# An antibody Fv against an Alcanivorax two-component hybrid sensor and regulator

Target sequence: MQDGSLLDAELVSELQEIMGQNFQMLVESFRRDGEQRLAAMEKALKAEDKEALRRQAHSLKGSSSNLGAVRVVDVCVALELAVSNRELANVPVLLECLKQQFRQACTALQACLA

Starting Fv: VH: QVQLQESGPGLVKPSETLSLTCTVSGFSVSSAEGHWVRQAPGKGLEWLGVIGRYGVTDYNTPFTSRLTISVDTSKNQFSLKLSSVTAADTAVYYCARGVIHALDHWGQGTLVTVSS VL: EIVLTQSPDFQSVTPKEKVTITCRASQSVSNKFHWYQQKPDQSPKLLIKHASELESGIPSRFSGSGSGTDFTLTINSLEAEDAATYYCQQGADNVITFGQGTKLEIK

The site on this Alcanivorax sensor protein is mostly helical, with an apolar patch (Leu15, Ile18, Met19, Leu26) and charged residues such as Glu14, Asp33 and Arg37. Binder residues are marked HC (heavy chain) or LC (light chain), and numbering runs sequentially along each chain rather than by an antibody scheme. Every structure and ranking here comes from computation, not measurement. Each trial mutates the incumbent, the best design so far.

## CDR-L3 and neighbouring loops

Trial 1 combines LC D93S with LC N94T and ranks far worse than the starting design. In that design, LC Asp93 forms a salt bridge with target Arg37 and a hydrogen bond with target Ser59, while LC Asn94 rests against target Gly62. The variant cannot be placed reliably, so its contacts are unknown, but the loss of the charge is a plausible cause.

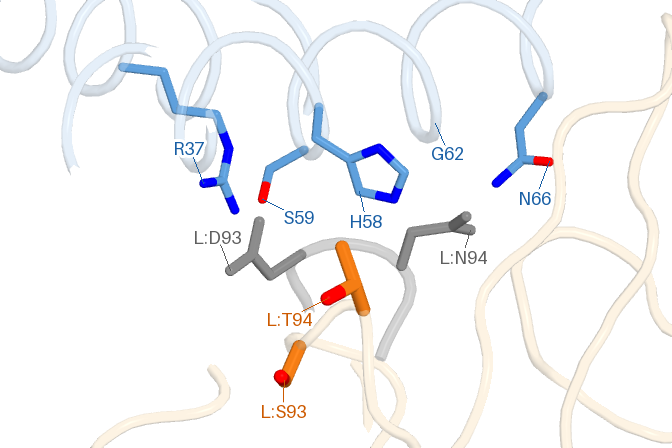
LC D93S and N94T near target Arg37, Ser59 and Gly62, with old side chains gray, new ones orange and target residues blue. In every panel, a dashed line is a polar contact in that particular model; some don't hold up in repeat predictions, and the text doesn't count them.

In trial 2, LC D93E with LC N94H ranks worse. Glutamate keeps the charge but carries it further out, and histidine brings a ring to the position facing target Gly62. No dependable pose emerges, and either mutation could be responsible.

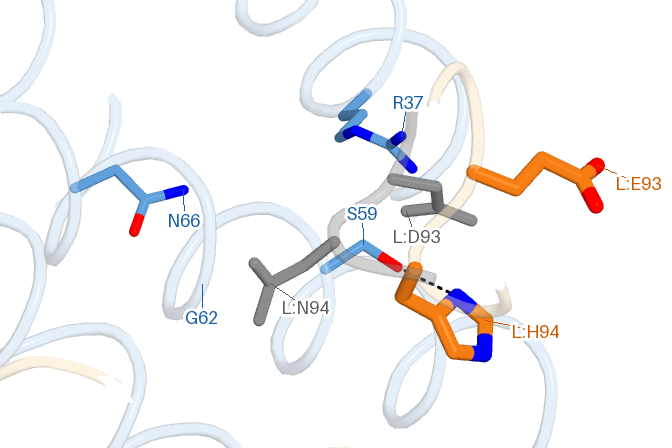
LC D93E and N94H beside target Arg37, Ser59, Gly62 and Asn66.

Trial 3, pairing HC I100F with LC K32L, also ranks worse. HC Ile100 lies against target Leu26 and Asn66, and LC Lys32 forms a salt bridge with target Asp33. Leucine cannot make that bridge and phenylalanine may fit the patch poorly, although the variant's placement is uncertain.

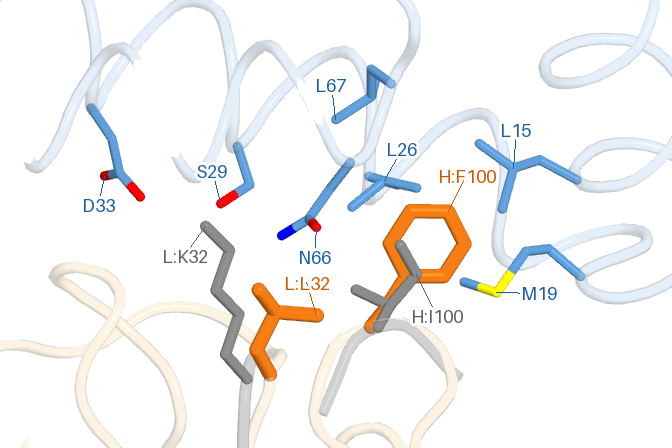
HC I100F and LC K32L, laid onto the incumbent's pose, with target Leu26, Asp33 and Asn66.

LC F33L and LC D93G give a worse ranking in trial 4. LC Phe33 has no stable target contact, so any effect there is probably indirect. Glycine removes the carboxylate that pairs with target Arg37 and may loosen the loop, but there is no trustworthy pose to confirm this. The starting design remains the incumbent.

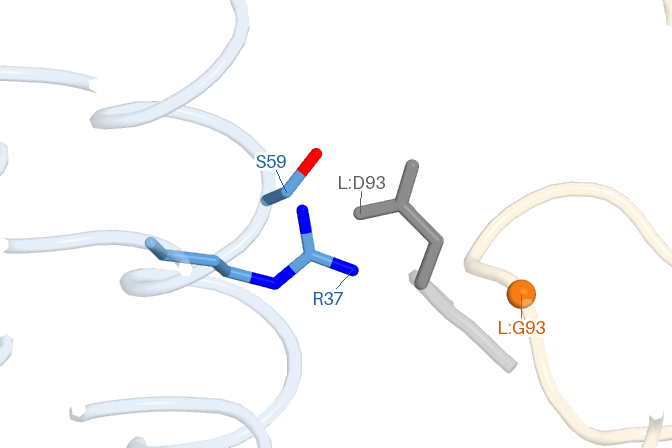
LC D93G next to target Arg37 and Ser59.

## The heavy chain at target Glu14 and the apolar patch

Trial 5 introduces HC S31R and HC R53Y, and ranks better. Beforehand, HC Arg53 touches target Leu11 and pairs with target Glu14, while HC Ser31 makes no lasting contact. Afterwards, HC Arg31 takes over the salt bridge, and HC Tyr53 spans target Leu11, Ser65 and Asn66. The pair appears to preserve the charge interaction while adding aromatic packing. Both mutations are carried forward.

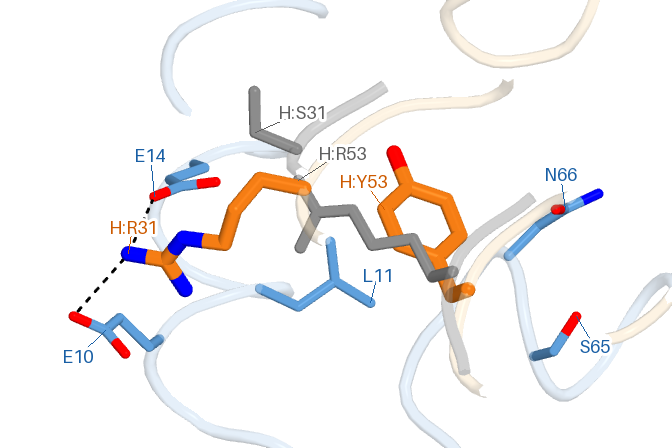
HC S31R and R53Y among target Leu11, Glu14, Ser65 and Asn66.

Against this new incumbent, HC R31Y with LC D93S ranks far worse in trial 6. Neutral side chains replace the partners of target Glu14 and Arg37. The binding mode is unresolved, but giving up a salt bridge on each chain could account for so large a fall.

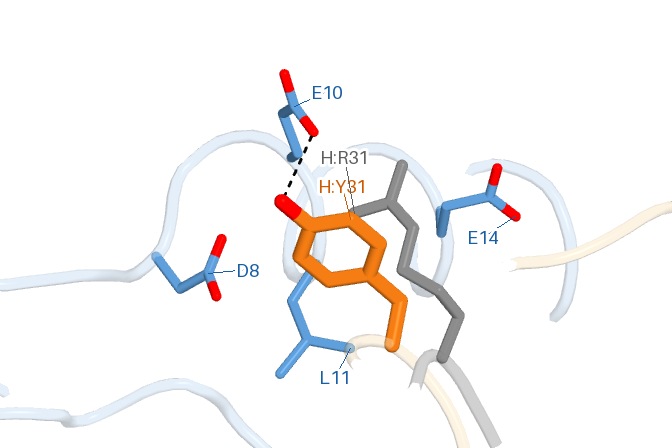
HC R31Y facing target Asp8, Glu10, Leu11 and Glu14.

Trial 7 makes HC V56L and HC V99W, and the variant ranks worse. HC Val56 contacts target Lys61 and Ser65, whereas leucine keeps only the former. HC Trp99 retains target Ile18 and adds Leu15. Elsewhere, HC Tyr54 loses target Gly68, HC Thr57 loses a backbone hydrogen bond to target His58, and LC Asn31 leaves target Met25. The added bulk may shift the whole Fv, outweighing the local gain.

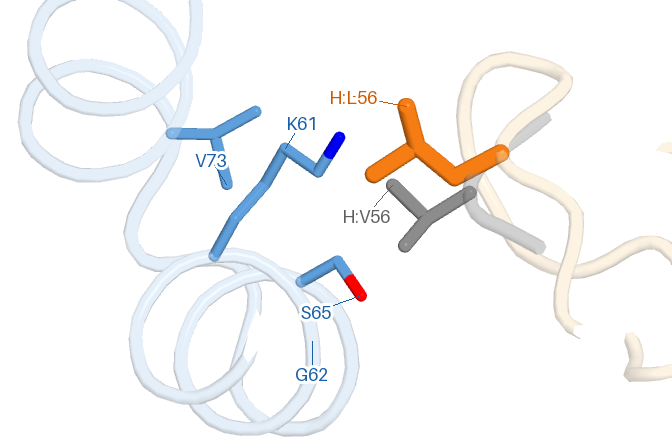
HC V56L near target Lys61, Gly62, Ser65 and Val73.

With HC V56D and HC I100T, trial 8 ranks far worse. The incumbent's HC Ile100 nestles against target Leu15, Leu26 and Asn66, and threonine offers less apolar surface there. Aspartate at HC position 56 might in principle pair with target Lys61, but no settled pose shows this. Making both packing residues polar is the likely cost.

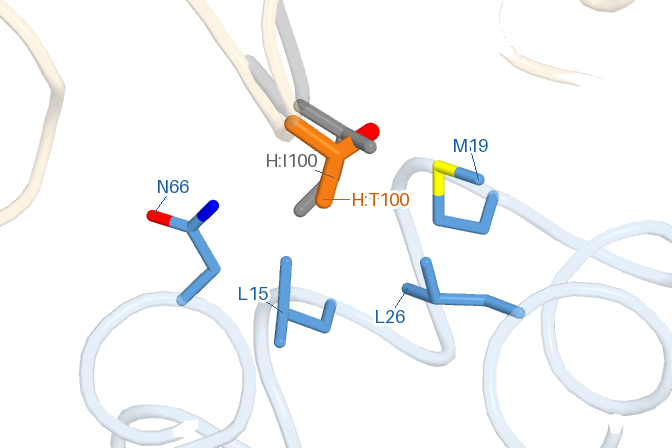
HC I100T with target Leu15, Met19, Leu26 and Asn66.

Trial 9 joins HC R31S to HC I100L and likewise ranks far worse. Serine gives up the salt bridge to target Glu14. HC Leu100 keeps target Leu26 and reaches Met19 but leaves Leu15 and Asn66, and the contacts of HC Tyr54 with target Gly68 and LC Asn31 with target Met25 disappear. Even an isomer of isoleucine seems to pack differently, although its effect cannot be separated from that of the missing arginine.

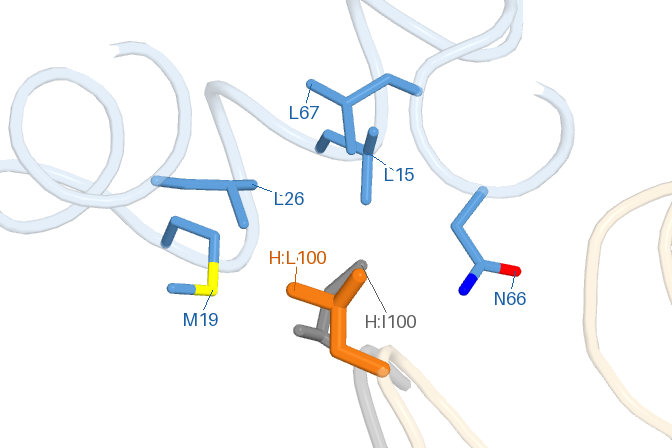
HC I100L among target Leu15, Met19, Leu26 and Asn66.

HC R31S with HC I100F, in trial 10, ranks far worse too. The partner of target Glu14 is again absent, and a rigid ring replaces the branched chain at the apolar patch. As with the same phenylalanine in trial 3, no clear placement is found, which suggests a poor fit without proving it.

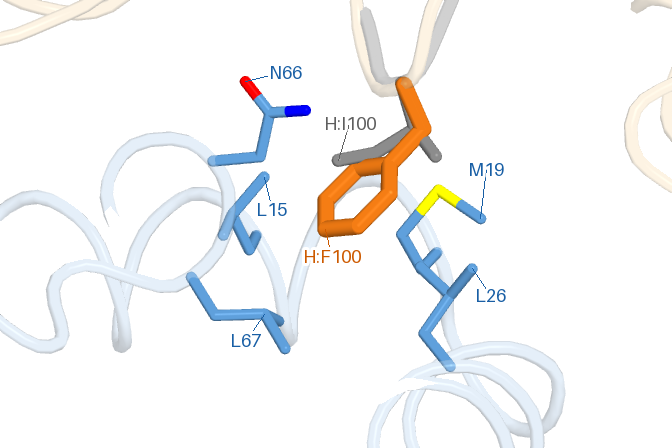
HC I100F beside target Leu15, Met19, Leu26 and Asn66.

## CDR-L1 and CDR-L2

Trial 11 brings in LC S30D and LC E53T, which together rank better. LC Ser30 only grazes target Ser29, whereas aspartate forms a salt bridge with target Arg32, despite lying near the like charge of target Asp33. LC Thr53 keeps the hydrogen bond that glutamate makes with target Asn22. In addition, HC Asp58 settles against target His58, HC Ile100 reaches target Met19, and LC Lys32 gains a hydrogen bond to target Ser29. The new bridge and closer seating probably both help, and this variant becomes the incumbent.

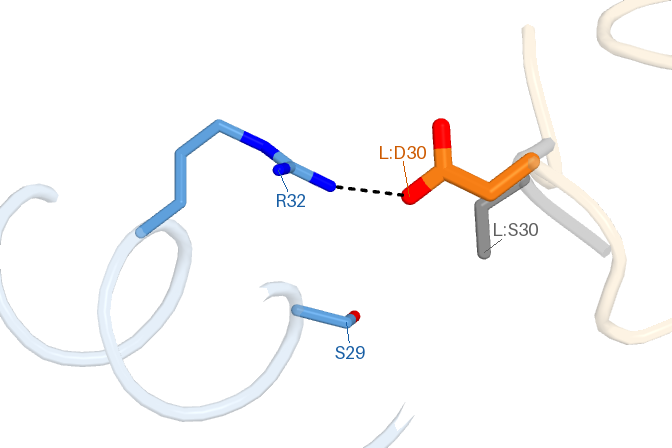
LC S30D alongside target Ser29 and Arg32.

## The heavy chain along target His58 to Asn66

In trial 12, HC E33Y and HC I100Y rank far worse. HC Glu33 only brushes target Asn66, while HC Ile100 by now contacts target Leu15, Met19, Leu26 and Asn66. Two tyrosines may crowd this region or bury a hydroxyl among apolar groups, though the modelled complex is too uncertain to tell.

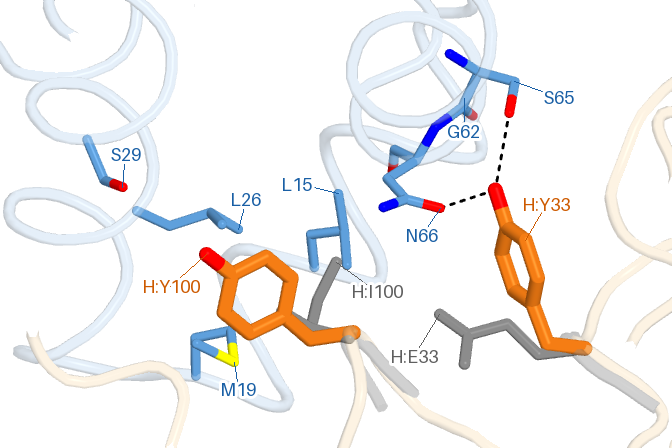
HC E33Y and I100Y near target Leu15, Met19, Leu26 and Asn66.

Trial 13 tests HC D58F with HC V99N, and the ranking is again far worse. Phenylalanine cannot reproduce the side-chain hydrogen bonding of HC Asp58, which engages target His58, and asparagine is a polar substitute for HC Val99 against target Ile18. Both losses are inferred from chemistry, since the variant has no reliable pose.

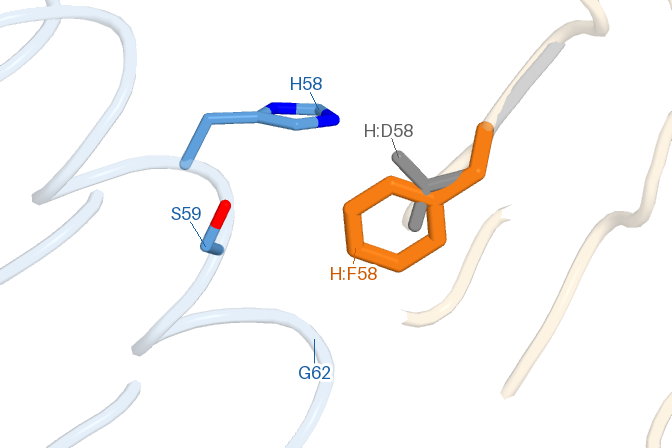
HC D58F, superimposed on the incumbent's pose, with target His58, Ser59 and Gly62.

HC V56Y and HC H101F rank better in trial 14. Where HC Val56 touches target Lys61 and Ser65, tyrosine lies along target His58, Lys61 and Gly62, and HC Asp58 gives up its packing on the histidine but keeps the hydrogen bond. A helical glycine leaves an open surface that plausibly suits a flat ring. HC position 101 only skims target Asn66 before and after, so the contacts do not reveal its contribution. Both mutations are kept.

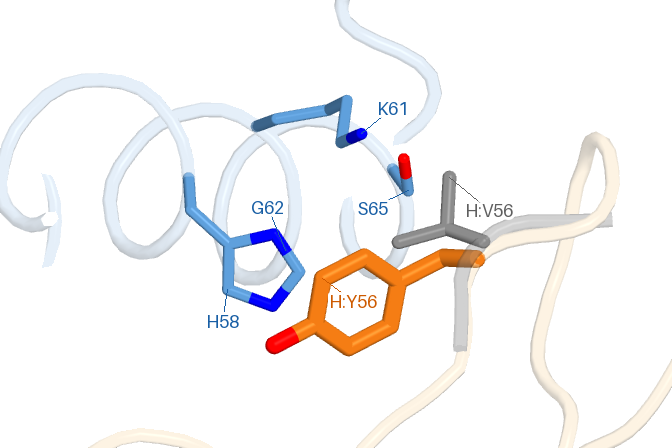
HC V56Y against target His58, Lys61, Gly62 and Ser65.

Trial 15 combines HC Y56V with LC D30G and ranks worse. Valine makes only glancing contact with target Lys61, Gly62 and Ser65, and glycine loses the salt bridge to target Arg32. This supports the proposed roles of HC Tyr56 and LC Asp30 without separating them, and the incumbent stands.

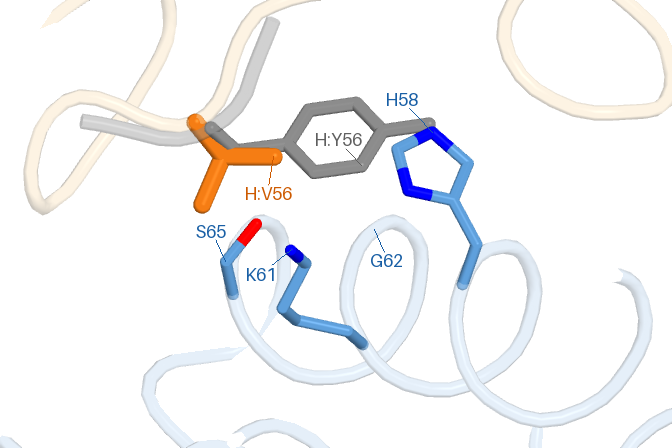
HC Y56V with target His58, Lys61, Gly62 and Ser65.

## The interface as a whole

The best design is that of trial 14, which ranks far better than the start and has a confidently predicted interface. It carries HC S31R, R53Y, V56Y and H101F, together with LC S30D and E53T.

Final Fv: VH: QVQLQESGPGLVKPSETLSLTCTVSGFSVSRAEGHWVRQAPGKGLEWLGVIGYYGYTDYNTPFTSRLTISVDTSKNQFSLKLSSVTAADTAVYYCARGVIFALDHWGQGTLVTVSS VL: EIVLTQSPDFQSVTPKEKVTITCRASQSVDNKFHWYQQKPDQSPKLLIKHASTLESGIPSRFSGSGSGTDFTLTINSLEAEDAATYYCQQGADNVITFGQGTKLEIK

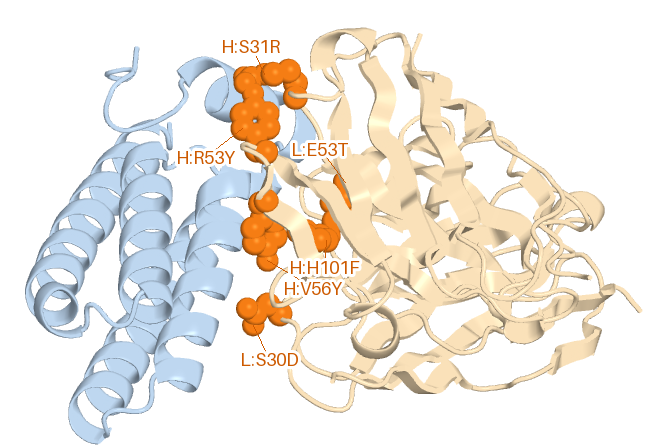
The final complex, with the target pale blue, the binder pale orange and side chains that differ from the start as orange spheres.

Because the mutations come in pairs, preferences at single positions remain inferences. The predictions favor compact, branched apolar residues on the hydrophobic patch: HC Ile100 against target Leu15, Met19 and Leu26, and HC Val99 against target Ile18. Nearby they favor tyrosines, with HC Tyr53 on target Leu11 and Ser65 and HC Tyr56 over target His58, Lys61 and Gly62. The unvaried HC Tyr54 adds packing and a hydrogen bond to target Asp8.

Around this core, the predictions favor complementary charges: HC Arg31 for target Asp8 and Glu14, LC Asp30 for target Arg32, LC Lys32 for target Asp33, and LC Asp93 for target Arg37. Short polar side chains supply hydrogen bonds, from HC Asp58 to target His58, LC Thr53 to target Asn22, and LC Asn94 to target Ser59 and Asn66. For predicted binding, the changes to avoid are neutralizing those charged residues, altering the LC Asp93 and Asn94 pair, and making HC positions 99 and 100 bulkier, more polar or differently branched.